# Shaping a minibinder against ribosome-binding factor A

The binder covers a surface of Bacteroidota ribosome-binding factor A that runs from a helix across neighbouring β-strands to a second helix and a tail rich in proline and aspartate. The binder has 73 residues in three helices. All structures and outcomes here are computed predictions, untested by experiment.

Target sequence: MSETIVQKKLAKLVQQELSNLISVEHAYTPGALLTIHLVRVTADLSLAKVYITVLPDGKLEAAVQALNDNAWAVRYSLAQRIRNKVRKIPELRFYADDSFIEADRINQLIDGLDIPPPSPEDDDADPV

Starting binder, the first working design: SEMRRLLRIMKRLIRYMRPPNAFKYGHAFIMIYRYLRRLIKEAGTAEAARIGEAKERLAAETIRKFNEAIAQQ

The predicted pose of the binder on its target:
């Protein structure tokens, strides 16, 4: 027994809105590429655990710390975006995601991308 | 080679890194970057090192473009 439909829907909403919000409020990770890998919401919907990745890697810990130090402000901004879509705004906690990826998972990630496959022109000098 | 395939995919992802989809393709870019970094270290060849240099150039370009797109919002 795993996450409920309500948990999954809230997690997706939070991920989408936080991604947009953090993008606009660039103060947390200047000069870096920051993305939200996944959000997991507790069963009572009171807490959203937000797993982030950052490039370059050396800025990951600082980004996590900055987001957690400012979690109240981030949650306030999130609330402005979603208060009419949810009954309760979850608290936010940010975690580093520097997880190891195996070949099978990287291929699944690539296959799930919605981009055109490489063409002969893109690959015109396919390395032999 | 697998390393060159991954590098080409990273290059293509840069074309799609703009709002609103920047975070979807940015995540894929970071994951592929990390996996490719591991393959390069394990191979330890001169060719792997050259691929590593290209990888770093793509990463720097992507970070710059991502931050420029955000600043325009």
């Amino acid at each position: 027994m795993s996450e409920t439909i309500v948990q999954k829907k809230l997690a997706k909403l939070v991920q989408q809105e936080l991604s947009n919000l953090i993008s606009v409020e660039h103060a947390y990770t200047p000069g870096a590429l920051l993305t939200i890998h996944l959000v997991r919401v507790t069963a009572d919907l009171s807490l959203a655990k937000v797993y982030i990745t950052v490039l370059p890697d050396g800025k990951l810990e600082a980004a996590v710390q900055a987001l957690n130090d400012n979690a109240w402000a981030v949650r306030y901004s999130l609330a402005q975006r979603i208060r009419n879509k949810v009954r309760k705004i979850p608290e936010l906690r940010f975690y580093a995601d520097d997880s190891f990826i195996e070949a099978d998972r990287i291929n699944q990630l690539i296959d799930g991308l919605d981009i055109p496959p490489p063409s002969p022109e893109d690959d015109d000098a396919d390395p032999v | 080679s697998e390393m060159r395939r991954l590098l080409r995919i990273m290059k293509r992802l840069i074309r799609y890194m703009r709002p609103p989809n920047a975070f979807k393709y940015g995540h894929a870019f970071i994951m592929i970057y990390r996996y490719l970094r591991r393959l390069i270290k394990e191979a330890g060849t001169a060719e792997a090192a050259r691929i590593g240099e290209a990888k770093e150039r793509l990463a720097a370009e992507t970070i710059r473009k991502f931050n420029e797109a955000i600043a325009q919002q």

## 1. A22V+F23H

For A22V+F23H, the model expects binding to rise. In binder helix 2, Val22 grazes target Leu33, where alanine had no steady contact. Phe23 lay against target Ser19, Ser23 and Thr35, while His23 keeps only Ser19. A polar ring may suit these hydroxyl groups better, though neither mutation is tested alone. Both enter the working design.

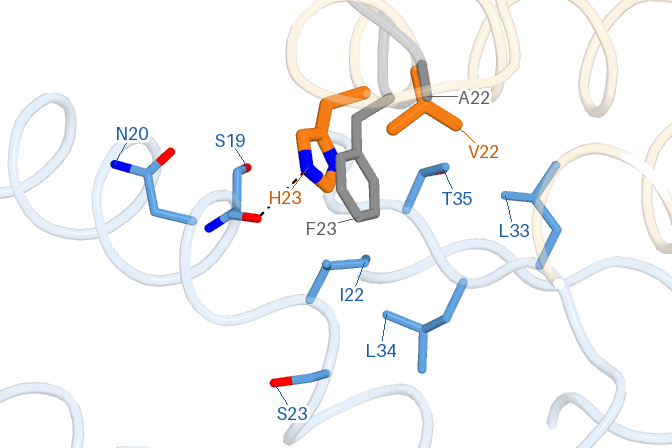
F23H and A22V near target Ser19, Ser23 and Leu33, with old side chains gray, new ones orange and target residues blue. The close-ups each come from a single predicted structure, whose polar contacts are dashed; the text follows the consensus of the predictions, so the two can differ.

## 2. I30F

Carrying I30F, the binder is predicted to bind more weakly than the working design. Ile30, in helix 2, rests on target Leu33, Thr53, Val54 and Leu55. Phenylalanine adds target Leu34 and Thr35, but binder His27 and Met31 lose target His37 and Thr53, respectively. The ring probably crowds its neighbours off the strands, and Ile30 stays.

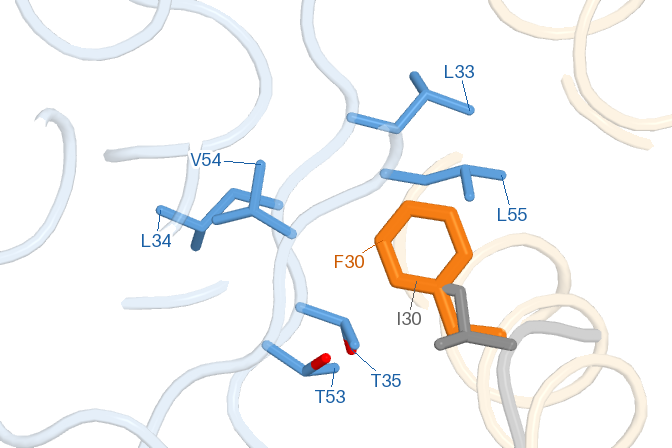
I30F beside target Leu33, Thr35, Thr53 and Leu55.

## 3. H23F+M31L

The computed result for H23F+M31L is a loss in binding. Phe23 adds target Asn20 and Ser23. Further along helix 2, Met31 spans target Thr53, Ile101 and Leu109, whereas leucine reaches only Leu109. Its shorter reach may contribute, and the pair is dropped.

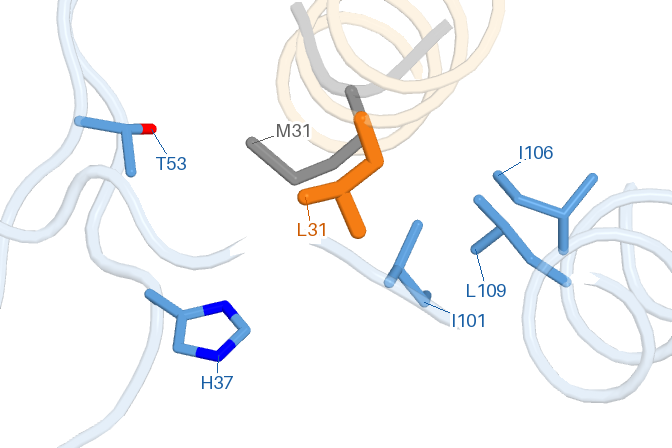
M31L among target Thr53, Ile101 and Leu109.

## 4. Y33L+Y35R

For Y33L+Y35R, the model expects binding to hold. Both helix 2 positions keep their partners: binder Leu33 meets target Leu55, and Arg35 meets target Ala103 and Ile106. Aliphatic carbons may stand in for the rings in this pairing. The working design retains its tyrosines.

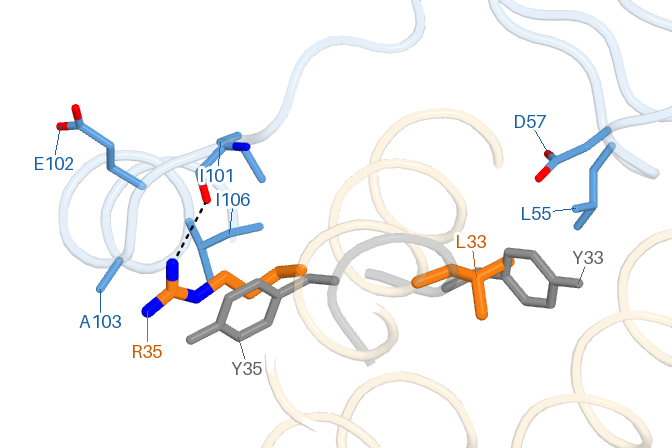
Y35R and Y33L near target Leu55, Ala103 and Ile106.

## 5. K24Q

With K24Q, the predicted interaction is stronger than the working design's. Either side chain at this helix 2 position touches target Leu113, but helix 3 gains contacts with target Ala32 and Ser23. Removing the positive charge may help, although the local contacts do not show why. Gln24 is carried forward.

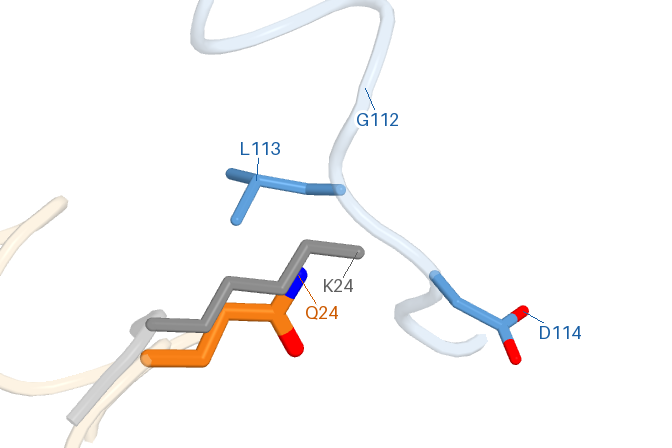
K24Q beside target Gly112, Leu113 and Asp114.

## 6. H23Q+M31L

Modelled binding for H23Q+M31L shows a loss. In the working design, His23 now hydrogen-bonds to target Ser19 and the Ile36 backbone. Glutamine trades the serine bond for one to the target Leu34 backbone, while binder Leu31 again misses target Thr53. Either change could be responsible, and neither is kept.

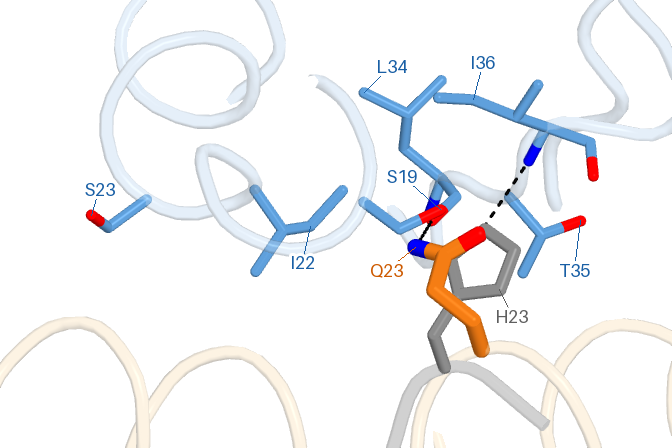
H23Q near target Ser19, Leu34 and Ile36.

## 7. A59G

For A59G, binding is expected to hold. Neither residue at this helix 3 position touches the target steadily, so the methyl group appears to matter little here. Ala59 remains.

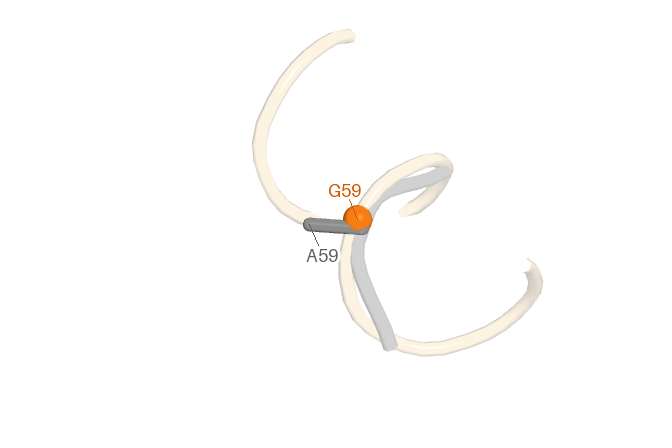
A59G, with no target residue close enough to draw.

## 8. R8Y+Y35K+I70L

Carrying R8Y+Y35K+I70L, the binder forms a weaker predicted interaction. In helix 1, Tyr8 gives up arginine's contact with target Asp123 and only skims the acidic tail. Lys35 brushes target Ala103 and Ile106, against which tyrosine rested. In helix 3, Leu70 exchanges target Ser23 and Val24 for Ile22. The effects cannot be separated, and the mutant is set aside.

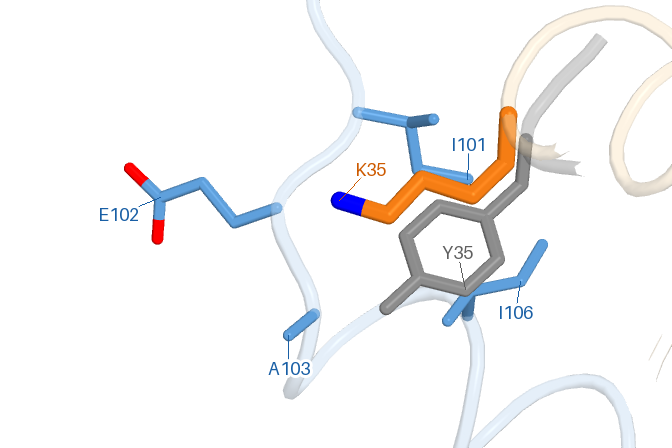
Y35K near target Ile101, Glu102, Ala103 and Ile106.

## 9. Y35M

The binding prediction for Y35M is a loss. Methionine keeps target Ala103 and Ile106 and adds Glu102, while binder Leu13 loses target Leu113. Since arginine is tolerated alongside Y33L, the missing ring is not a sufficient explanation. Tyr35 stays.

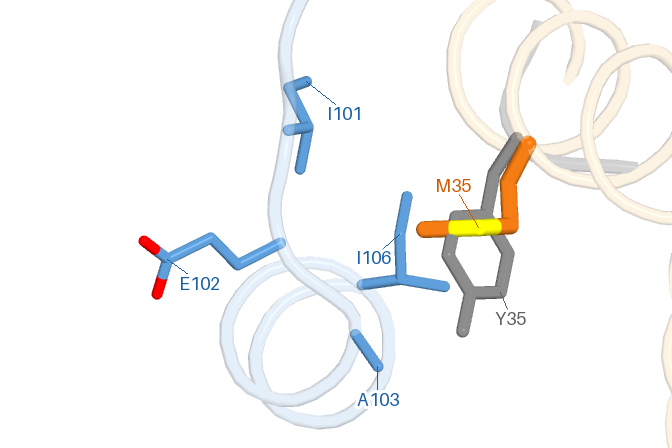
Y35M beside target Glu102, Ala103 and Ile106.

## 10. Q24E

For Q24E, the model expects binding to hold. Glutamine leans on target Leu113, whereas glutamate lightly touches Gly112 through Asp114. The position seems to tolerate a negative charge, but the working design keeps Gln24.

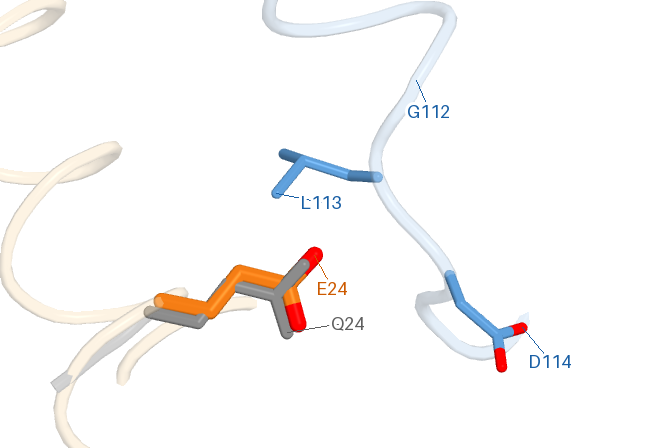
Q24E near target Gly112, Leu113 and Asp114.

## 11. R15L+T62W+I63H

With R15L+T62W+I63H, the predicted interaction is far weaker. Leu15 removes a salt bridge from helix 1 to target Asp122. In helix 3, Trp62 presses on target Leu33, which threonine only grazed, and His63 leaves target Leu55 to hydrogen-bond to the Gly31 backbone. Losing both a charge pair and hydrophobic packing plausibly outweighs the additions. None is kept.

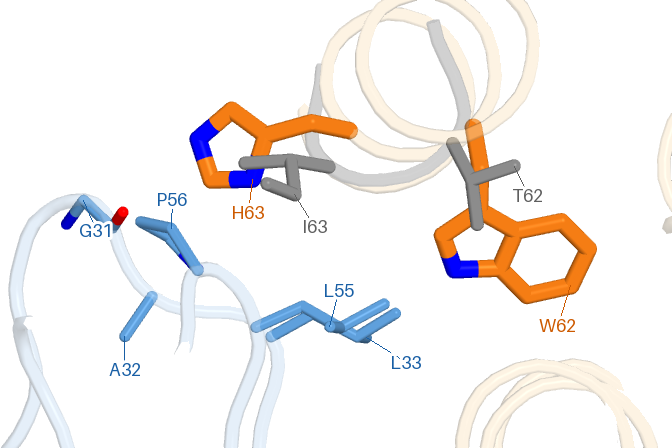
I63H and T62W near target Gly31, Leu33 and Leu55.

## 12. G26A+N67H+I70V

Computed binding for G26A+N67H+I70V shows a gain. In helix 2, Ala26 settles onto target Leu33, which glycine scarcely reached. In helix 3, His67 preserves asparagine's bond to the target Ala32 backbone and adds packing against target His26. Val70 releases that histidine but keeps target Ser23 and Val24. The mutations may improve the fit jointly, and all three join the working design.

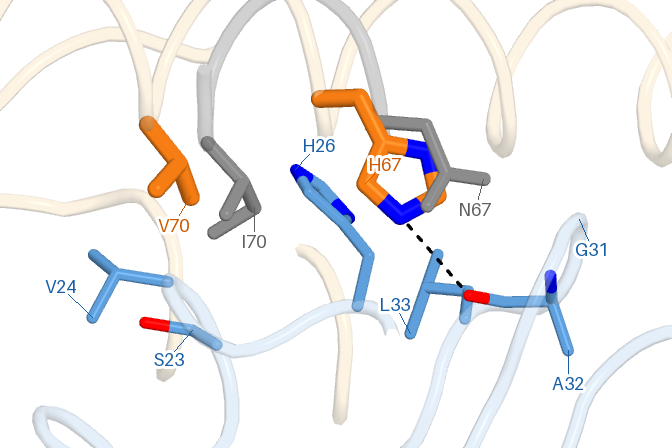
I70V and N67H beside target Ser23, Val24, His26 and Ala32.

## 13. H23F+H67Q

For H23F+H67Q, the model expects binding to fall. Phe23 cannot make the hydrogen bond that His23 now forms with target Asn20. Gln67 loses both target His26 and the bond to the Ala32 backbone. The missing polar interactions are a likely cause, and both binder histidines stay.

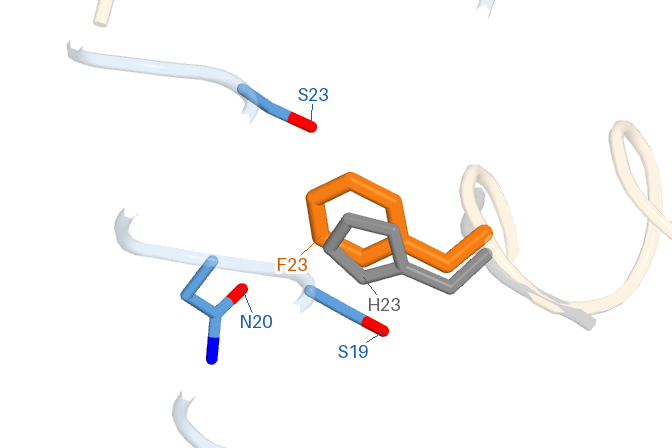
H23F near target Ser19, Asn20 and Ser23.

## 14. H23L+Y35V+I63N

Carrying H23L+Y35V+I63N, the binder is predicted to bind far more weakly. Leu23 loses target Ser19 and Asn20, Val35 loses target Ala103, and Asn63 swaps target Leu55 for a bond to the Gly31 backbone. Packing around target Leu113 also thins. The damage seems widely spread, and the mutant is discarded.

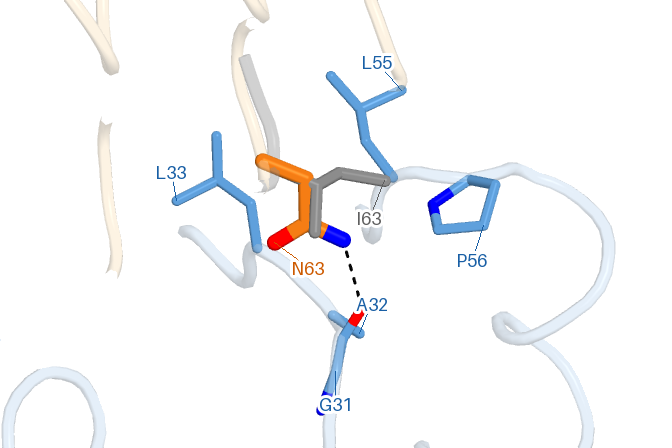
I63N beside target Gly31, Ala32 and Leu55.

## 15. R15N+I30S+M31W

Modelled binding for R15N+I30S+M31W shows a loss. Asn15 forfeits the salt bridge to target Asp122. Ser30 hydrogen-bonds to target Thr35, His37 and Thr53 but leaves Leu55, while Trp31 gains target His37 and Arg105 and loses Thr53. The new contacts apparently fail to compensate, so the working design stands.

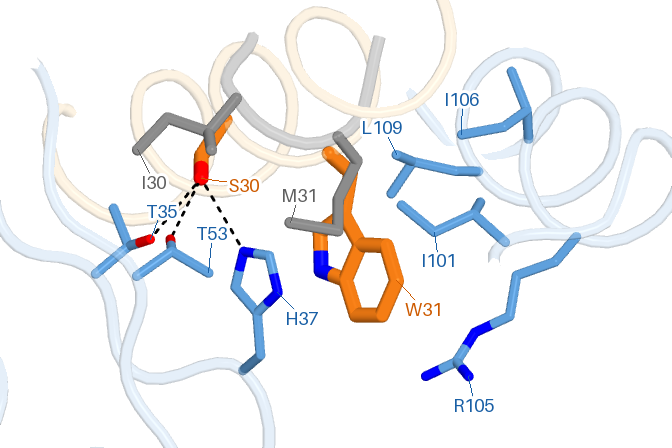
M31W and I30S among target Thr35, His37, Thr53 and Arg105.

## 16. Q24E

For Q24E on the updated working design, binding is again expected to hold. Glutamate and glutamine both rest on target Leu113, suggesting that their shared carbon stem suffices for this contact. Gln24 remains.

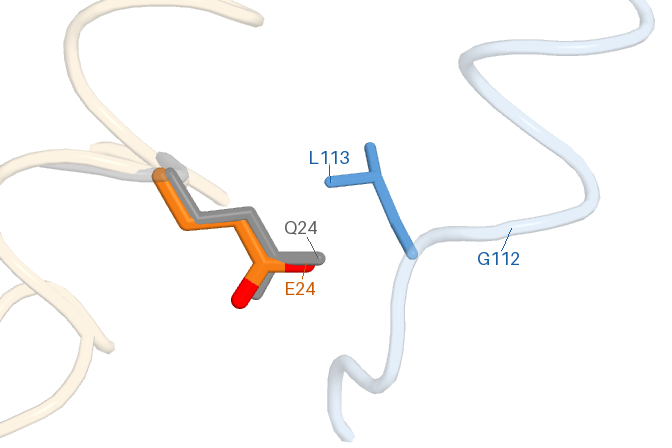
Q24E beside target Gly112 and Leu113.

## 17. R37S+H67N

With R37S+H67N, the predicted interaction is weaker. Ser37 removes a salt bridge from helix 2 to target Asp57. Asn67 still touches target His26 but lacks the bond to the Ala32 backbone. Either loss could matter, and neither mutation is adopted.

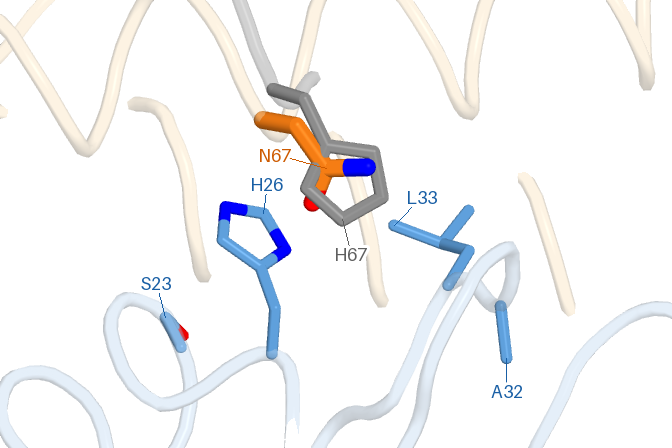
H67N near target His26 and Ala32.

## What the target wants from a binder

The best design is mutant 12, which carries A22V+F23H+K24Q+G26A+N67H+I70V and is predicted to bind far better than the start.

Final sequence: SEMRRLLRIMKRLIRYMRPPNVHQYAHAFIMIYRYLRRLIKEAGTAEAARIGEAKERLAAETIRKFHEAVAQQ

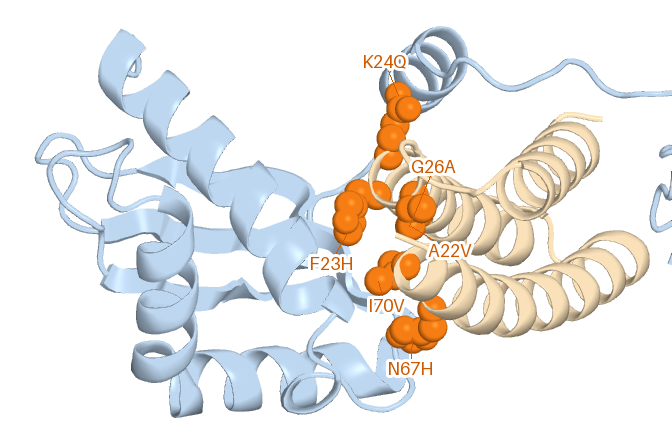
The final complex, with the target pale blue, the binder pale orange and side chains that differ from the start as orange spheres.

The predictions favor a hydrophobic centre on binder helix 2, with Ile30 on target Thr53 and Leu55, flexible Met31 reaching from target Thr53 to Ile101 and Leu109, and Tyr35 on target Ala103 and Ile106. Binder Ala26 and Ile63 extend this packing over target Leu33 and Leu55.

Around that centre, they favor histidines at binder positions 23 and 67, which can both pack and hydrogen-bond, and arginines at 15 and 37, opposite target Asp122 and Asp57. Glutamine or glutamate suits binder position 24. Only the preferences at 24, 30 and 35 rest on single mutations; the others are inferred from combinations.

The predictions argue against lysine at binder position 24, phenylalanine at 30 and methionine at 35, and more tentatively against leucine at 31 or polar residues at 63. More generally, they caution against adding a contact at the expense of existing packing on the target's strands.